The starting design was a 116-residue nanobody, modelled against a largely helical face of a bacterial DUF5615 domain-containing protein. All structures were computed, and every effect on binding given here came from a calculated score of the interface rather than from a measurement.

Target sequence: MKLLIDENLPKALKQHFPDHEIYTVRDMGWQSKKNGELLALMLAEGFEVLITFDKNLKYQQNFAKYPIAVLVLNVYSNAMPFLKPLLPKMNHVLKYDLPTGAIVISAG

Starting nanobody sequence: QLQLVESGGGLVQAGGSLRLSCTASGSTRAAGWFRQGPGKEREFVAVINWDGTRTYYVDSVKGRFTISRDNAKNTLYLQMNSLKSEDTAVYYCAAGSPRLISPLYWGKGTRVTVSS

Co-folded model of the target and the binder:
Amino acid sequence: MKLLIDENLPKALKQHFPDHEIYTVRDMGWQSKKNGELLALMLAEGFEVLITFDKNLKYQQNFAKYPIAVLVLNVYSNAMPFLKPLLPKMNHVLKYDLPTGAIVISAG
Amino acid sequence: QLQLVESGGGLVQAGGSLRLSCTASGSTRAAGWFRQGPGKEREFVAVINWDGTRTYYVDSVKGRFTISRDNAKNTLYLQMNSLKSEDTAVYYCAAGSPRLISPLYWGKGTRVTVSS
């Protein structure tokens, strides 16, 4: 799948998805996009998934109208040690259970 | 550096039509139209993939606006029908170069005013 890692997540996360085409917002030069710019760019470039730390419900609802899944990482910190426990669930969802719209990924 | 020049804006009565054009200085990949109304932030209007086979629109323009492209002419179009006063805005063309990883380049905009 073609995945986009949001600006507020560490780029080290990319190495944990070797079977996917994965980029960061910084890789694409899309920093600080707002008001649907990120959405439009993702649609135009064929991105299928946004991985984000941002729990803003309005942001998620805007993406839910389009063929883009949003994986929302529910952790207290965006540092890698807090993200690593989520990797099994993230990889499972990407392979088997990708919904329309947003899904919250939590440890446990 | 990719340069984009919009044209086709103007004053039009509600219910009328306009066709916007955006000519790029070279080939493009991702392309789209954005608009900024008075006192508002710039918003997404329409986007088109590199070969024109996939298009997406903001809900408020679905069924009224059509994005298209002519890659032989390096030109992007926005056909705007059934115009409403809320469509009044400066319309900006945006596009990336042919590289998969490219910044987004912007035109200077063309003004559309819809009078009631």
């Amino acid at each position: 799948m073609k995945l986009l890692i949001d600006e507020n997540l560490p780029k080290a996360l990319k190495q944990h998805f070797p079977d996917h085409e994965i980029y960061t917002v910084r890789d694409m030069g899309w920093q600080s996009k707002k008001n649907g710019e990120l959405l439009a760019l993702m649609l135009a470039e064929g991105f299928e998934v946004l991985i984000t730390f941002d729990k803003n419900l309005k942001y998620q609802q805007n993406f839910a109208k389009y063929p883009i899944a949003v994986l929302v990482l529910n952790v207290y910190s965006n540092a890698m040690p807090f993200l690593k426990p989520l990797l099994p669930k993230m990889n499972h969802v990407l392979k088997y259970d990708l919904p329309t719209g947003a899904i919250v990924i939590s440890a446990g | 550096q990719l340069q984009l020049v919009e044209s086709g804006g103007g004053l039009v009565q509600a219910g009328g039509s306009l066709r916007l054009s955006c000519t790029a200085s070279g080939s493009t990949r991702a392309a789209g139209w954005f608009r900024q109304g008075p006192g508002k932030e710039r918003e997404f209007v329409a986007v088109i993939n590199w070969d024109g086979t996939r298009t997406y629109y903001v809900d408020s323009v679905k069924g009224r606006f059509t994005i298209s492209r002519d890659n032989a002419k390096n030109t992007l179009y926005l056909q705007m029908n059934s115009l409403k006063s809320e469509d009044t805005a400066v319309y900006y063309c945006a596009a990336g170069s042919p590289r998969l990883i490219s910044p987004l380049y912007w035109g200077k905009g063309t003004r559309v005013t819809v009078s009631s």

Residues were numbered sequentially along each chain, not by an antibody scheme. Binder R29 formed a salt bridge with target E45, which also hydrogen-bonded to the backbone of binder A30. Binder F34, F44, V47, Y56, L104 and W106 lay along the target helix from G36 to A44, while binder L100 and I101 covered a patch formed by target Y23, D27 and M28. Polar contacts joined binder E41, Y57 and D59 to target N35, Y66 and K65, respectively. Each variant was made from, and compared with, the best design so far, called the template.

The first variant combined Y56W, I101N and S102F and ranked lower than the starting design. Binder Y56 had rested against target L43 and P67, I101 against target Y23, D27 and M28, and S102 had only grazed target M28 and W30. The variant could not be placed reliably. Added aromatic bulk or the loss of a hydrophobic isoleucine may have been responsible.

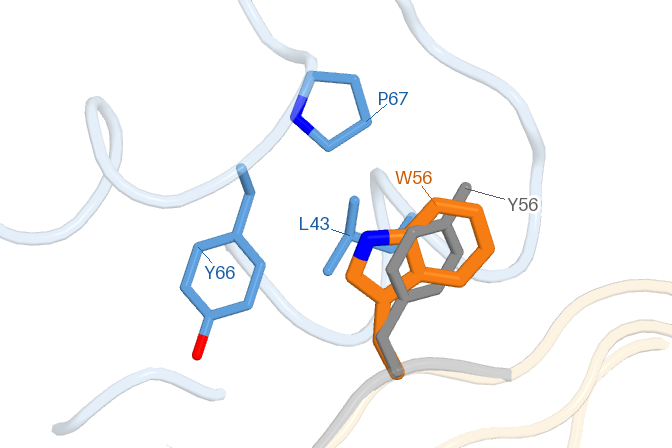
Y56W is overlaid on the template's pose near target L43, Y66 and P67, with the old side chain gray, the new one orange and target residues blue. Dashes in these pictures mark polar contacts in a single prediction; the description keeps to bonds found in a majority of the models.

A30N with S97D was predicted to bind worse. Binder A30 had contacted target E45, whereas S97 had no persistent partner. No dependable pose emerged, so the effects of the larger polar side chain and the added negative charge remained unresolved.

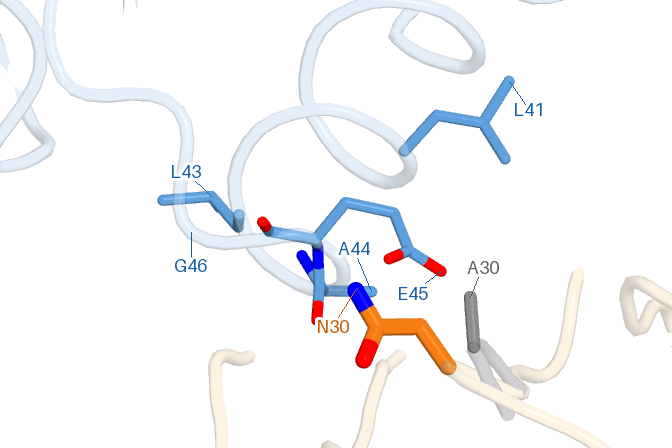
A30N is overlaid on the template's pose near target L41, A44 and E45.

The pair P98L and I101H was inferior by the score. Binder P98 had made no steady contact, but I101 had touched three target residues. Histidine is flatter and more polar than isoleucine and may have suited target Y23 and M28 less well, although the variant's placement was too uncertain to show this.

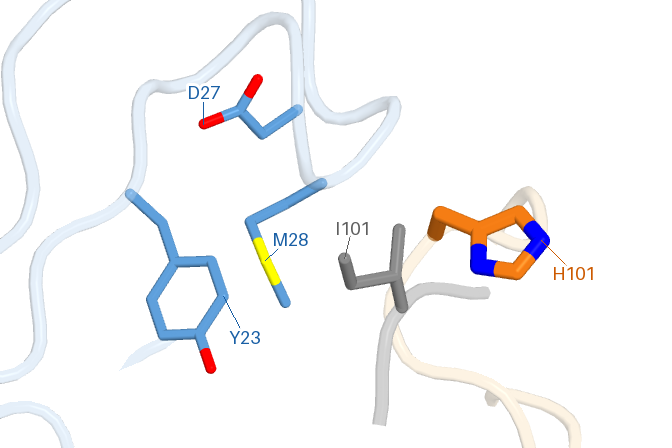
I101H is overlaid on the template's pose beside target Y23, D27 and M28.

Combining A30N, L100V and I101H was computed to be unfavorable. These edits altered a contact with target E45 and both binder side chains lying against target Y23. The model settled on no clear arrangement, leaving the new contacts unknown.

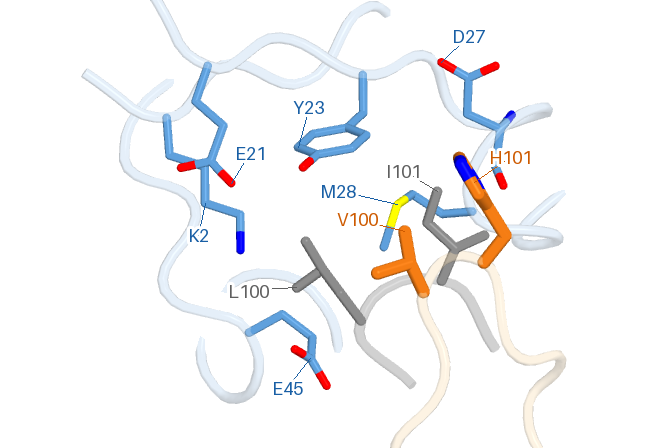
I101H and L100V are overlaid on the template's pose near target Y23, D27 and M28.

A variant with only L100V and I101H also ranked lower, again without a trustworthy pose. The setback therefore did not require A30N. Shortening one hydrophobic side chain while making its neighbor more polar plausibly loosened the packing around target Y23.

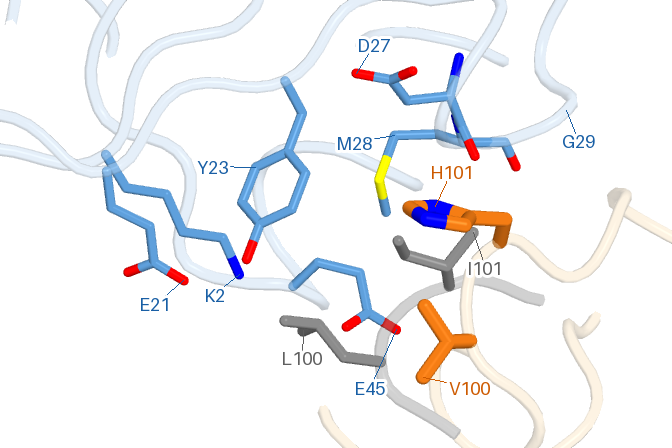
I101H and L100V are shown with target Y23, D27 and M28.

The variant carrying A30N, G96D and L100V was predicted to bind better and became the template. Binder N30 lay against target A44 and E45 and hydrogen-bonded to E45, a suitable partner for an amide. Binder D96 brushed target L41, and neither V100 nor I101 retained contact with target Y23. Binder F34, N49 and L104 gained contacts with target G36, A44 and K33, respectively. Fuller engagement of the helix may have outweighed the loss at Y23, but no single edit could be credited.

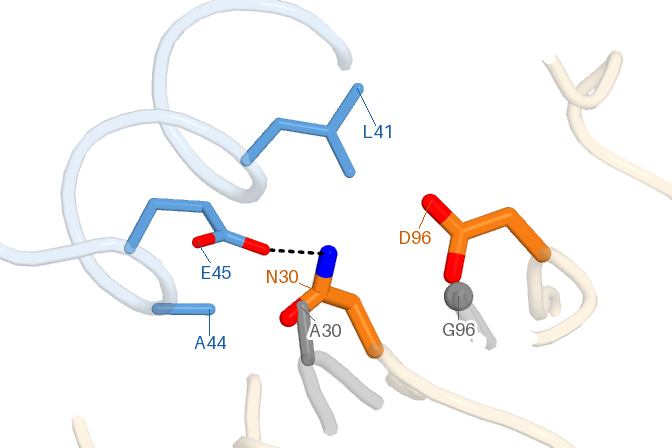
A30N and G96D are shown with target L41, A44 and E45.

N49L alone ranked far lower than this template. Binder N49 had sat against target A44, and with leucine there the nanobody had no well-defined position. The two side chains are similar in size, which suggested that the site favored the flat, polar amide over a branched hydrocarbon.

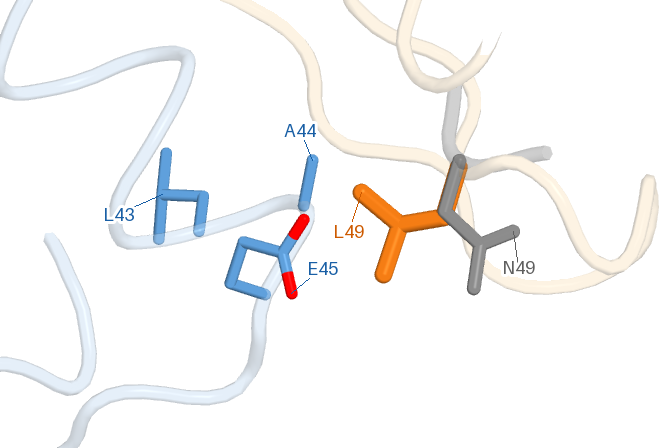
N49L is overlaid on the template's pose beside target L43, A44 and E45.

With N30R and L104S, the nanobody was expected to be a much weaker binder. Binder N30 had hydrogen-bonded to target E45, and L104 had leaned on target K33 and E37. Arginine can pair with glutamate but may have been too long here, while serine offered little packing surface. No reliable pose was available to test either idea.

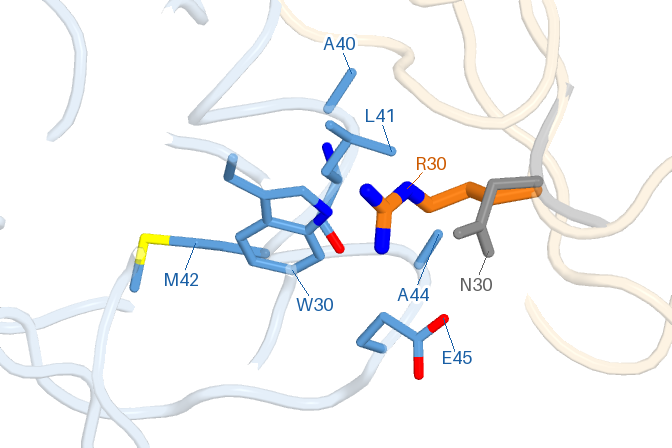
N30R is overlaid on the template's pose near target L41, A44 and E45.

N49Y, S102Y and L104H together were markedly inferior by the score. Binder N49 had met target A44, S102 had skimmed target G29, and L104 had met target K33 and E37. Three new rings may have crowded these sites, though their contacts could not be established.

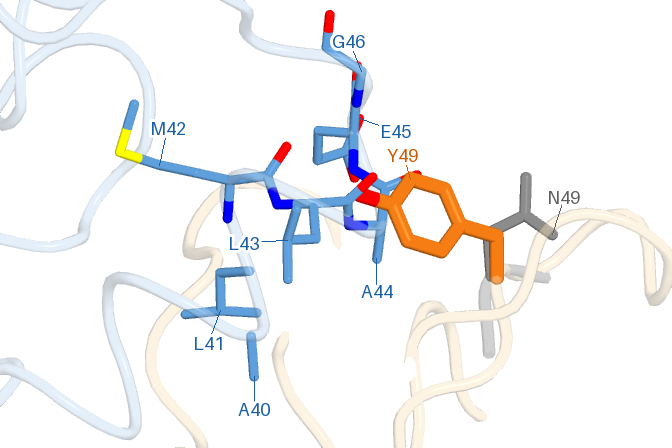
N49Y is overlaid on the template's pose near target A40, L43, A44 and E45.

N30A with D96E was computed to be strongly unfavorable. The first edit removed the binder's amide beside target E45, and the second lengthened an acidic side chain that had scarcely reached target L41. The resulting pose was uncertain, so a lost hydrogen bond was only one possible explanation.

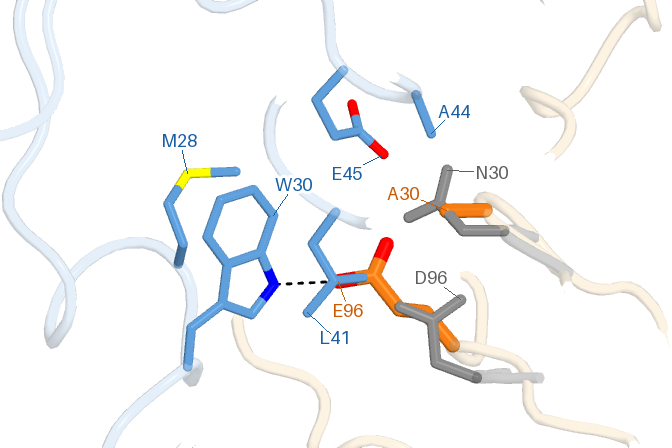
D96E and N30A are shown with target L41, A44 and E45.

T53S with S102G ranked higher, and both edits were carried forward. Binder position 53 had no lasting target contact before or after. Where S102 had lightly touched target G29, G102 formed a backbone hydrogen bond to target K33, which binder L104 no longer contacted. Glycine's flexibility may have let the loop turn toward the lysine, although a contribution from T53S could not be excluded.

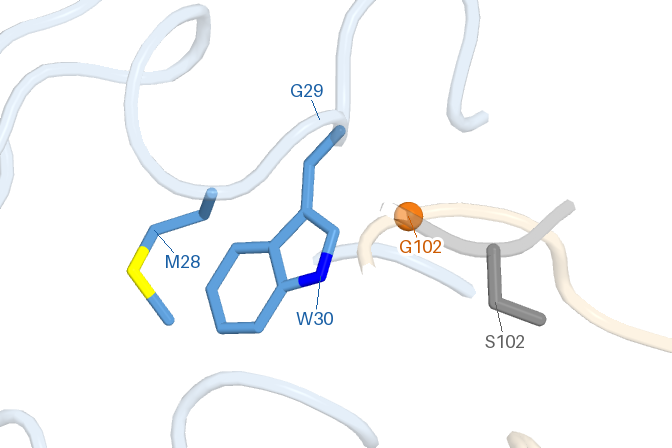
S102G is shown with target M28, G29 and W30.

The single edit R29K was predicted to bind far worse. Binder R29 had formed a salt bridge with target E45, but lysine found no stable partner despite having the same charge. Binder F34 and R42 also lost contacts with target E37, and gains elsewhere, including a salt bridge from binder D96 to target K33, did not compensate. Arginine's longer reach and forked charged group probably mattered.

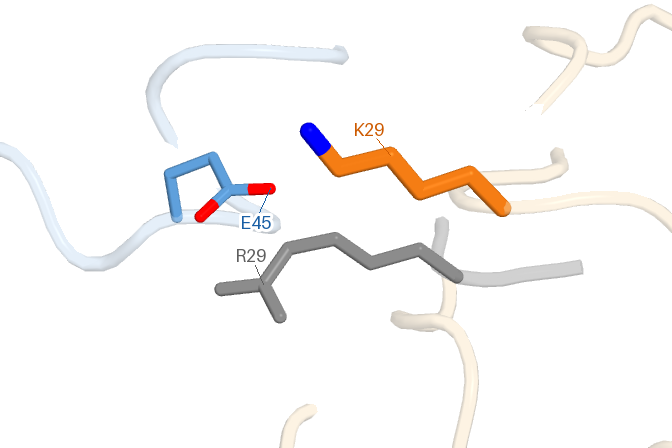
R29K is shown with target E45.

A variant bearing N30A, D96E and S97D ranked lower. Binder A30 only grazed target L41, A44 and E45, lacking the hydrogen bond made by N30. Binder E96 rested on target L41 but, like D96, lay near the similarly charged target E45, while D97 made no steady contact. Binder R54 also lost contact with target G46. Reduced contact at position 30 was a plausible cause, though it was not isolated.

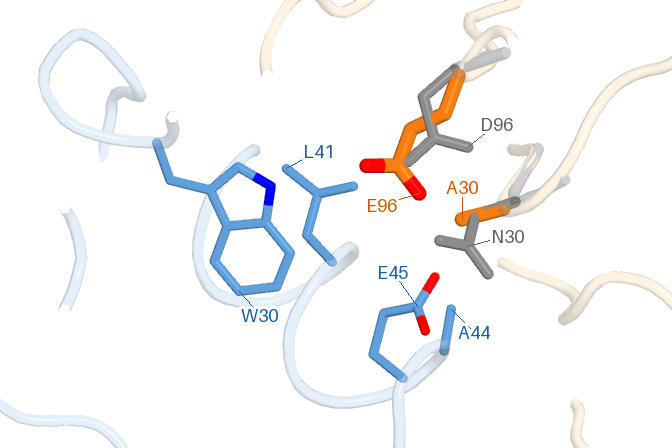
N30A and D96E are shown with target W30, L41, A44 and E45.

T55I was superior by the score and entered the template. Neither threonine nor isoleucine made steady contact with the target. However, the adjacent binder R54 gained contacts with target A44 and E45, and binder F44 reached target L43, while binder N30 lost its packing against E45. The benefit thus appeared indirect, perhaps through the positioning of neighboring residues.

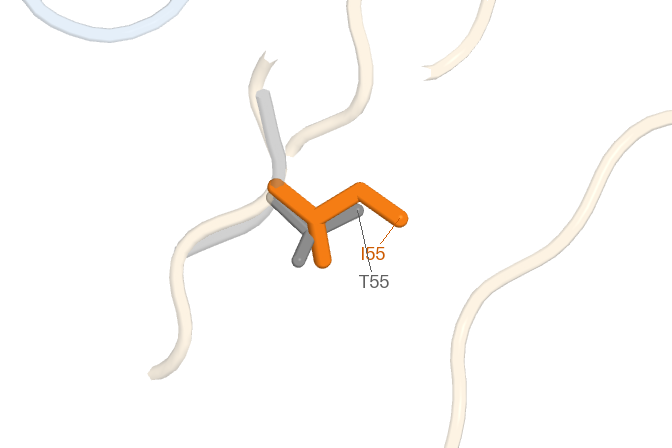
T55I is shown with no target residue close enough to be drawn.

D96S was expected to give a weaker binder. It removed a negative charge near target E45, which might have been thought helpful, and serine made no regular contact. Binder G102 exchanged its hydrogen bond to target K33 for one to the backbone of target M28, and binder L104 gained target L41. Binder F44 lost target L43, and binder R54 lost target E45. Aspartate's own contacts did not explain its advantage, and it may instead have shaped the loop.

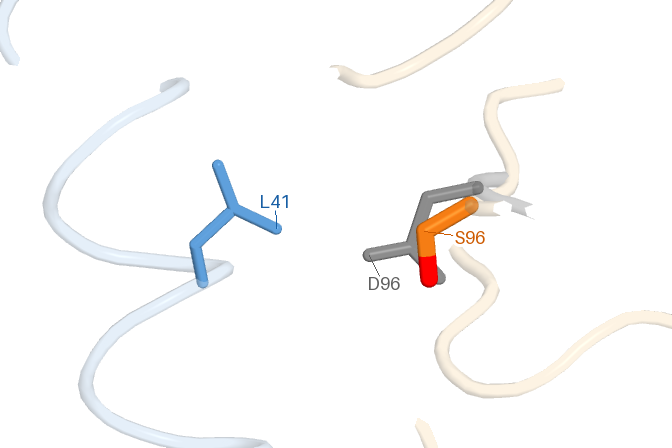
D96S is shown with target L41.

R29F, R54H and Y56H together ranked far lower. They replaced the binder's salt-bridging arginine at target E45, a second arginine lying along target A44 to G46, and the tyrosine against target L43 and P67. No credible pose was obtained. Loss of the salt bridge was a likely contributor, given the result for R29K.

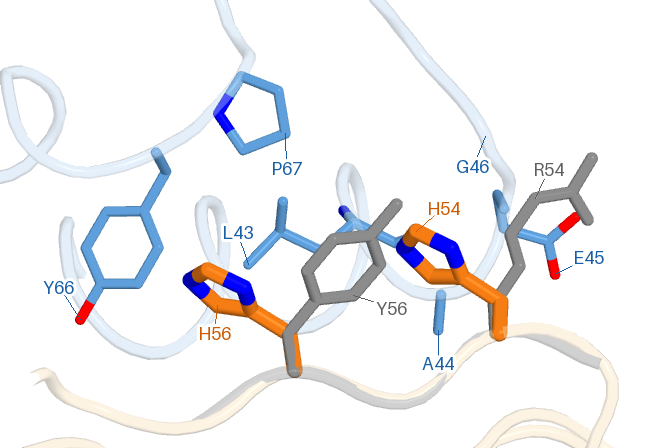
R54H and Y56H are overlaid on the template's pose near target L43, A44, E45, G46 and P67.

The best design overall was the template reached with T55I. It carried A30N, T53S, T55I, G96D, L100V and S102G, had a confidently modelled interface, and was predicted to bind far better than the starting design.

Final nanobody sequence: QLQLVESGGGLVQAGGSLRLSCTASGSTRNAGWFRQGPGKEREFVAVINWDGSRIYYVDSVKGRFTISRDNAKNTLYLQMNSLKSEDTAVYYCAADSPRVIGPLYWGKGTRVTVSS

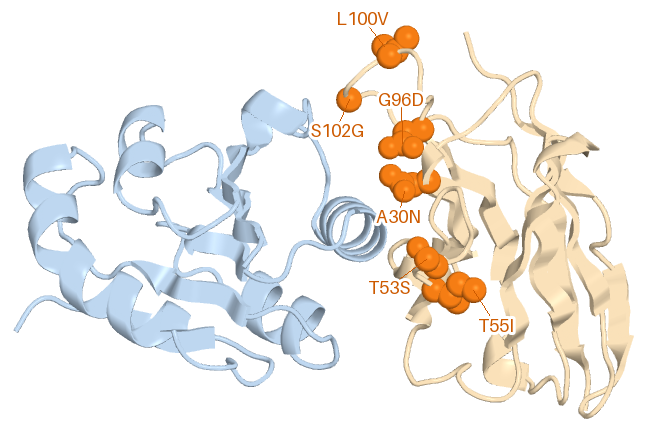
The final complex is shown with the target pale blue, the binder pale orange and side chains that differ from the start as orange spheres.

The predictions favored a binder that met target E45 with an arginine at position 29 and a hydrogen-bonding asparagine at 30, with binder N49 and R54 against target A44. Aromatic and aliphatic side chains at binder F34, F44, V47, Y56, L104 and W106 covered the helix around target E37, A40 and L43. Hydrophobic binder I101 lay on target M28, and the backbone of binder G102 engaged target K33. Isoleucine at binder position 55 and aspartate at 96 were preferred, apparently for indirect reasons. The predictions argued against lysine at binder position 29, leucine at 49 and serine at 96, each tested alone. Less certainly, because they appeared only in combinations, they also disfavored polar replacements for binder I101 or L104 and the exchange of binder N30 for alanine or arginine.